# Designing a minibinder against a Hymenobacter DUF1735 protein

The target was a DUF1735 domain-containing protein from Hymenobacter, possibly a single domain of it: MRTLFYSLRLAGLLAVAAGAVSSCLNPPDYSTTPSIDNAQLTSTRLGTGGARRDSMVVSVTYQDGNGDLGLSDADIAGPFASNPKNYFLQPQLKNATTGVFADFTTSTIPLGQYNGRYPRITADGTKEAPVKGTLQYGQAFLLGSPFRPGQEVRFVVSIQDRALNRSNVVTTNSIIIP

Its site consisted mainly of strands and their flanking loops. The starting design was a 69-residue helical minibinder: QDQVFYNESQVAQEAEALLKRFLRDGDPEDAEEAIKMIREILSNHEFSKSINMALSKIMRKMIRALAQQ

Here is the predicted structure of the unmutated complex.
Amino acid sequence: MRTLFYSLRLAGLLAVAAGAVSSCLNPPDYSTTPSIDNAQLTSTRLGTGGARRDSMVVSVTYQDGNGDLGLSDADIAGPFASNPKNYFLQPQLKNATTGVFADFTTSTIPLGQYNGRYPRITADGTKEAPVKGTLQYGQAFLLGSPFRPGQEVRFVVSIQDRALNRSNVVTTNSIIIP
Amino acid sequence: QDQVFYNESQVAQEAEALLKRFLRDGDPEDAEEAIKMIREILSNHEFSKSINMALSKIMRKMIRALAQQ
């Protein structure tokens, strides 16, 4: 009879503690579709002579409810070989007369020319968990290729997770090509 | 997370364009700056194996061509 009463009280205490621990371990409730915000464009002119270039960096803040962001080399060699790009980057130029931005394309630079891949943000084998952070994606442009001095450029950005969910679209600030 | 990820295909295309310019014009400043650019990118970023090999090959060609001047 004494041992039974202690066992019942101990079981009750463990149940309460287990409930409290579960409540303290709830992660943020983010959507499993990634979202991005705070798109920023910076540009630094680097190099000398014919190797002069504008090193542009696009920064976004991301959130994703299950942390399935990025593609590894193994991913693109195997299960994602037919979907190897997960970073969608579109330059836009301002029409100097109308002030309206339009997608930049030429006969040799189609839509999607600047799409790419960002690598896995979490280690392989990590359990699904919410993530947030900053993704910085760089692109260098040789002077005059394709942008000319005085043009005003911005970028439209979206990302994709490994479940092929596309984020919302964001647009950077503009810069003027020096 | 301060890491900058680069557009892999565009990095290789730009490095190839610089190599072609150096081989055409022979300006050693273009080759030296291209080598510097490739080294900085490779040291600060993780690329696919194929892109790393392409960039390293381009850099080796530039170094070899500079040594022959």

All structures and outcomes here were computed from models of the interface, not measured. Each candidate was made from the working design, meaning the best one so far.

## Helix 2 and its neighbours

A to G at position 31 with L to K at position 42 was predicted to make the binder stick more tightly. Neither helix 2 position held a steady target contact before or after. The pose shifted, but the contacts did not explain the gain. Both changes entered the working design.

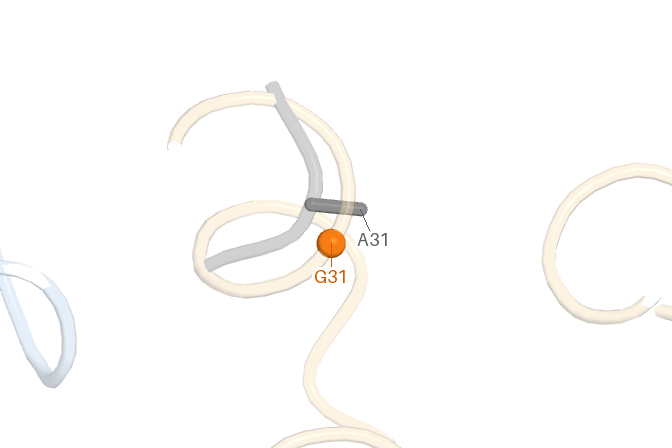
A to G at position 31, with the old side chain gray and the new orange; target residues, blue in other close-ups, were too distant to draw. Each close-up shows one of several predicted models, with close polar atoms joined by dashes; the text goes by what most predictions agree on, which may be fewer bonds.

Introducing E to Q at position 33 decreased predicted affinity. The glutamate had rested against target A51 and formed a salt bridge with target R53. The neutral amide could not be placed reliably, suggesting that the charge mattered in this pose. The change was dropped.

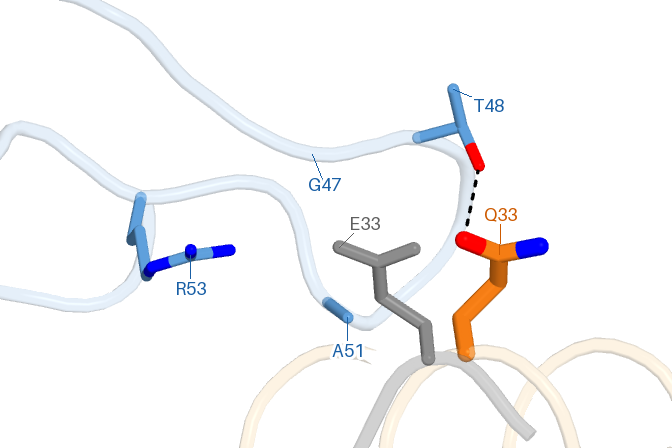
E to Q at position 33, with target T48, A51 and R53.

The candidate with R to K at position 21 and E to M at position 33 was expected to bind far less strongly and was discarded. Binder R21 had hydrogen-bonded to the backbone of target G50, which shorter lysine may not have reached, and methionine could not replace the salt bridge. No dependable pose emerged to check either idea.

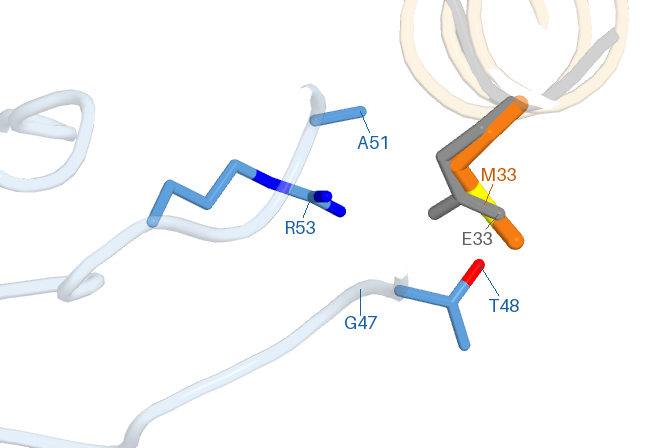
E to M at position 33, laid onto the earlier pose, with target A51 and R53.

## The N-terminal loop and helix 1

N to D at position 7 with F to Y at position 47 greatly reduced modelled target engagement and was rejected. Binder N7 had hydrogen-bonded to target Y137 and Q139 and the backbones of Y114 and G138, whereas binder F47 only grazed target D73 and R117. The new pose was uncertain. Aspartate lacks asparagine's side-chain hydrogen-bond donor, making it the likelier cause.

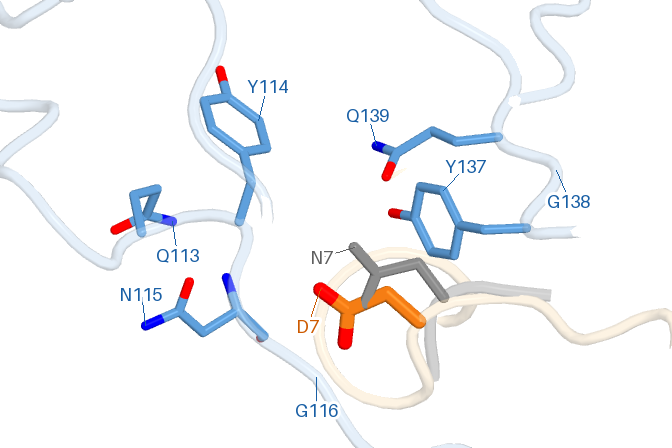
N to D at position 7, with target Y114, Y137, G138 and Q139.

E to Y at position 8 made the binder stick far less tightly in the prediction. The glutamate, at the start of helix 1, had formed a salt bridge with target R117. Bulky, uncharged tyrosine gave no trustworthy pose, so that pairing probably anchored the helix. E8 stayed.

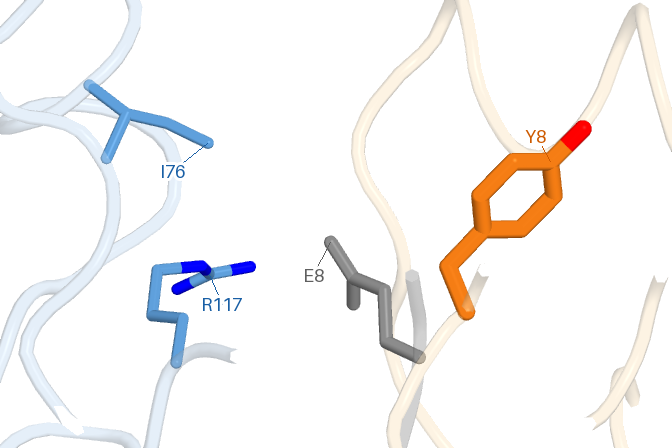
E to Y at position 8, with target I76 and R117.

Introducing N to Y at position 7, E to D at position 14 and E to Q at position 33 sharply decreased predicted affinity. The changes removed the asparagine's amide, shortened a side chain bonded to target Q139 and neutralized the partner of target R53. The pose was unresolved, the effects could not be separated, and nothing was kept.

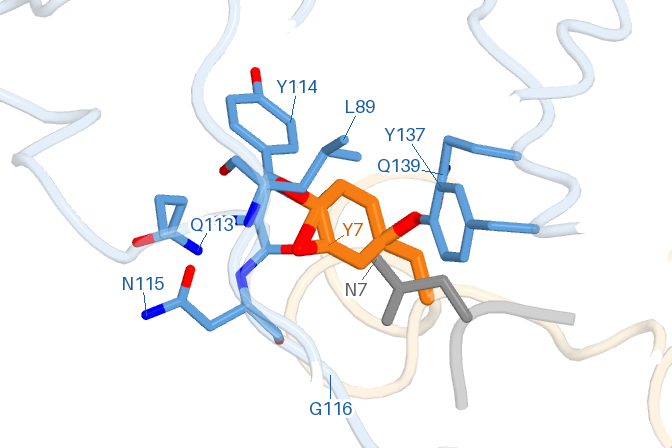
N to Y at position 7, with target Y114, Y137 and Q139.

The candidate with N to V at position 7 and R to T at position 21 was expected to bind much less strongly and was set aside. It had no reliable pose. Valine's side chain cannot hydrogen-bond, and threonine was probably too short to reach target G50.

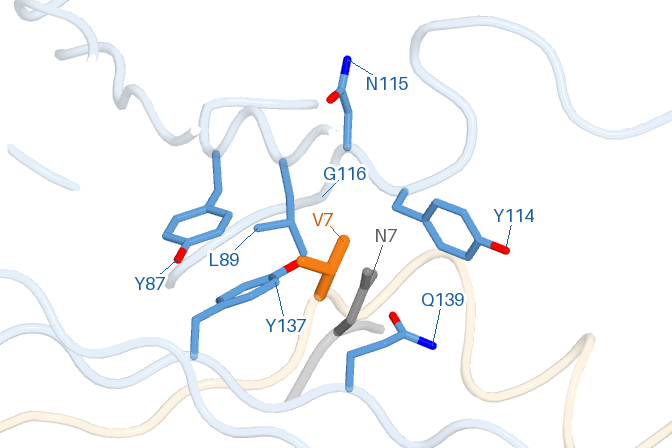
N to V at position 7, laid onto the earlier pose, with target Y114, Y137 and Q139.

Y to S at position 6 with E to Y at position 14 reduced modelled engagement and was not kept. Binder Y6 had lain along target G138, Q139 and A140, bonding to the A140 backbone, while binder E14 bonded to target Q139. Losing one ring or accommodating the other could have hurt, but the pose was too uncertain to tell.

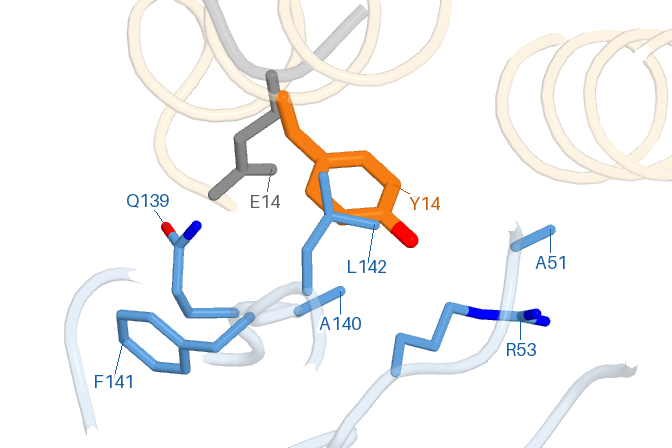
E to Y at position 14, with target Q139, A140 and L142.

F to Y at position 5 was predicted to make the binder stick more tightly and joined the working design. Tyrosine preserved the packing against target P119 and L135 and the backbone pairing with target Q136 and G138. It also reached target I121, perhaps filling this hydrophobic patch better. Binder Q10 moved its hydrogen bond from the backbone of target Q113 to that of A140.

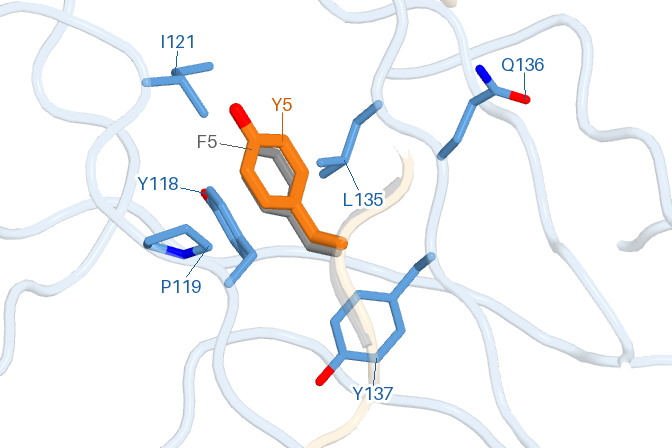
F to Y at position 5, with target P119, I121 and L135.

## The helical face and the target strands

Introducing E to V at position 14 and E to Q at position 33 increased predicted affinity, and both were carried forward. Position 14 gave up a hydrogen bond to the backbone of target L142 but still touched that leucine, a natural partner for valine. Position 33 lost target T48 and kept A51. By then binder E33 no longer bridged to target R53, which may explain why a previously harmful change was tolerated.

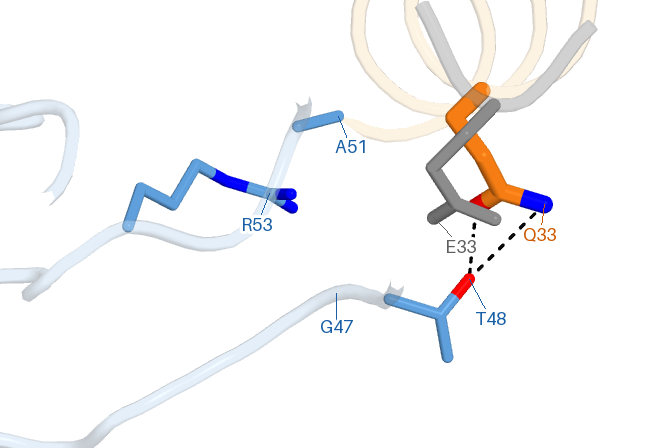
E to Q at position 33, with target G47, T48, A51 and R53.

The candidate with V to I at position 4, D to L at position 30 and F to G at position 47 was expected to bind about as strongly and was not adopted. Isoleucine met target V57 and Q136 as valine had, leucine settled against target G50 and A51, and glycine lost a faint contact with target R117. Any gain may have been offset as binder Y6 lost target S55 and Q139, and binder E8 approached the like-charged target D73.

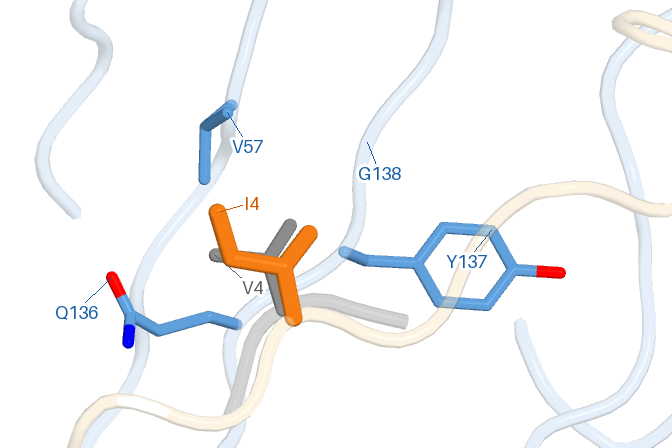
V to I at position 4, with target V57 and Q136.

Q to E at position 3 with V to I at position 4 reduced modelled engagement and was dropped. Position 3 still only brushed target Q136, and position 4 kept its partners. Binder Y6 again lost target S55 and Q139, hinting that the larger isoleucine nudged the loop.

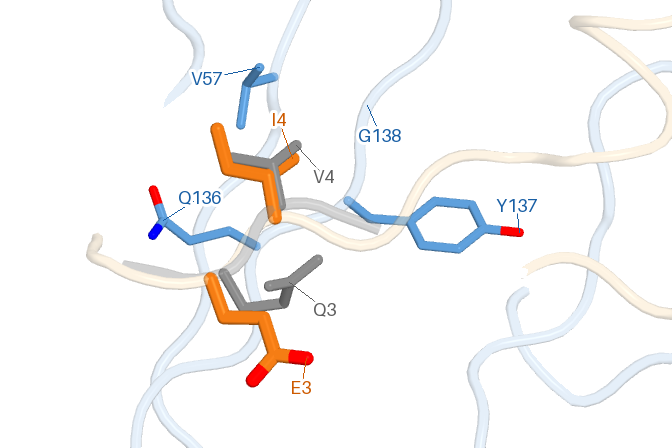
Q to E at position 3 and V to I at position 4, with target V57 and Q136.

Y to E at position 5, Q to Y at position 10 and M to T at position 37 were predicted to loosen binding greatly and were discarded. No convincing pose remained. A charge facing the hydrophobic patch was plausibly costly, but the changes also replaced the glutamine lying against target Y114, Q139 and A140 and the methionine against target R53.

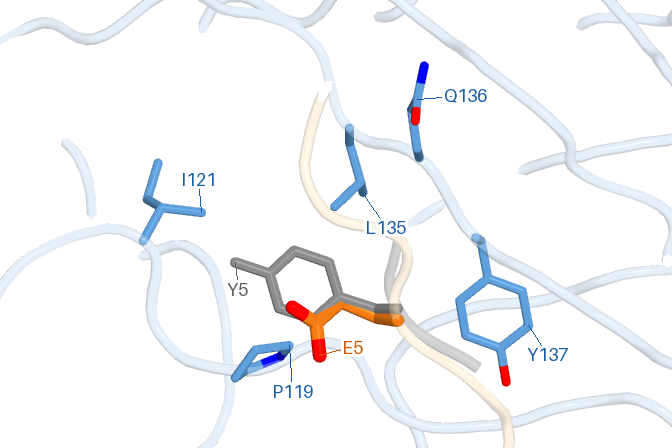
Y to E at position 5, with target P119, I121, L135 and Y137.

Introducing D to L at position 30, M to F at position 37 and M to Q at position 53 increased predicted affinity, and all entered the working design. Where aspartate had skimmed target G50, leucine covered G50 and A51. Phenylalanine kept methionine's contact with target R53 and added A140. Binder position 53 had no steady contact either way. Broader nonpolar packing probably helped, though no change was tested alone.

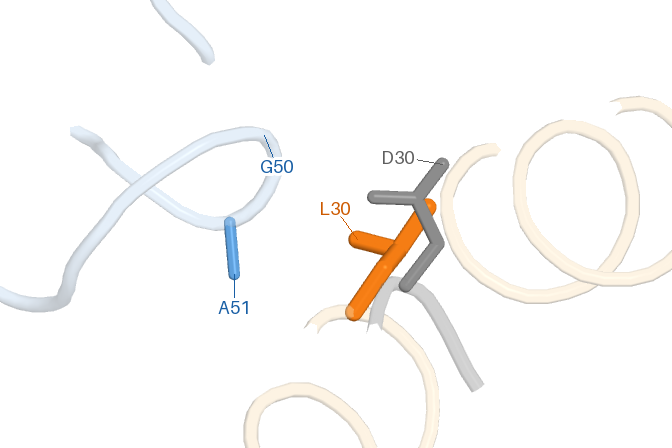
D to L at position 30, with target G50 and A51.

## The rim of the interface

The candidate with V to I at position 4, Q to F at position 13 and R to E at position 60 was expected to bind less strongly and was rejected. Isoleucine gained no partner, position 13 lost a slight touch on target Q113, and position 60 stayed off the interface. The cost may have been indirect: binder Y6 and Q10 lost packing against target Q139, and binder F37 against target A140, despite new contacts from binder N7 and V14.

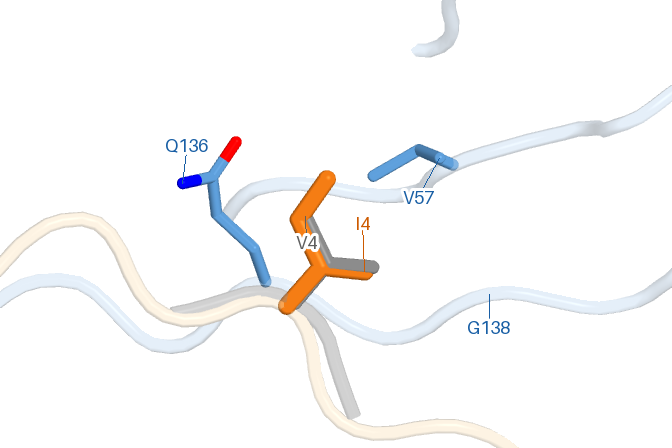
V to I at position 4, with target V57, Q136 and G138.

D to P at position 2 left modelled engagement comparable and was not kept. Both residues hydrogen-bonded to target Q136 through their backbone, so the side chain probably mattered little.

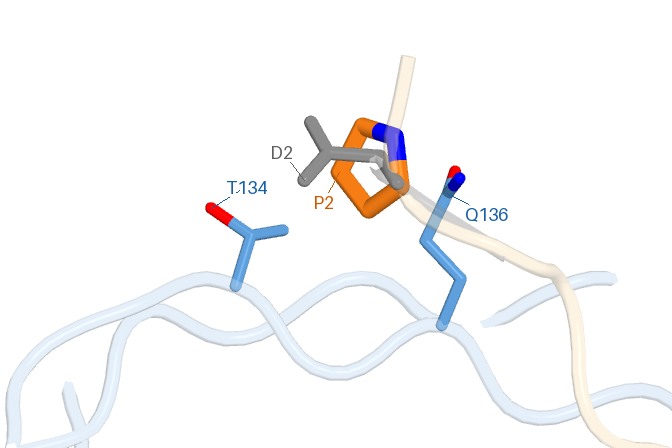
D to P at position 2, with target T134 and Q136.

R to F at position 21 with E to I at position 46 was predicted to make the binder stick less tightly and was dropped. Phenylalanine traded the hydrogen bond to the target G50 backbone for a glancing contact with target L142, and isoleucine lost glutamate's packing against target P119. Either loss could have contributed, as could binder Y6 parting from target S55 and Q139.

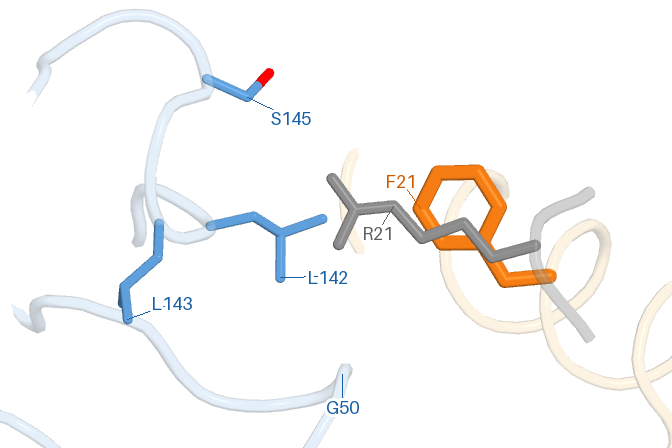
R to F at position 21, with target G50, L142 and S145.

## The whole interface

The best design overall came from the candidate that changed positions 30, 37 and 53. It had a confidently modelled interface and was predicted to bind far better than the start: QDQVYYNESQVAQVAEALLKRFLRDGDPELGEQAIKFIREIKSNHEFSKSINQALSKIMRKMIRALAQQ

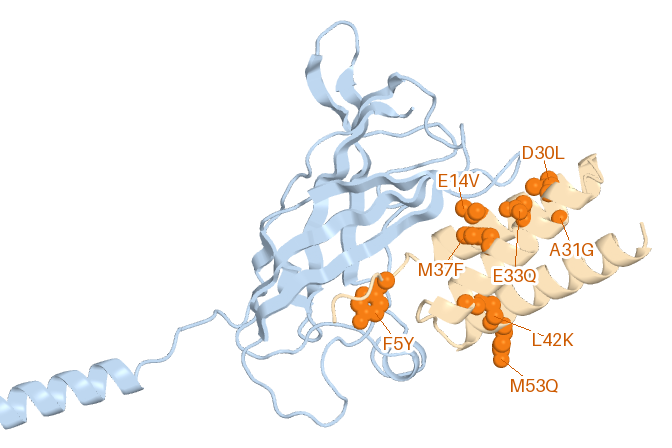
The final complex, with the target pale blue, the binder pale orange and side chains differing from the start as orange spheres.

The predictions favored a binder loop paired backbone to backbone with target Q136 and G138. Along it, they favored tyrosine at position 5 for the hydrophobic patch, tyrosine at 6 and a hydrogen-bonding asparagine at 7, followed by glutamate at 8 facing target R117. On the helices, where the evidence came from combined changes, they favored hydrogen-bonding Q10 and R21 alongside nonpolar V14, L30 and F37.

They argued against replacing binder N7, E8 or R21, putting a charge at position 5, or enlarging V4 to isoleucine, although of these only the E8 change was tested alone. Glutamate at position 33 appeared worth keeping only while it paired with target R53.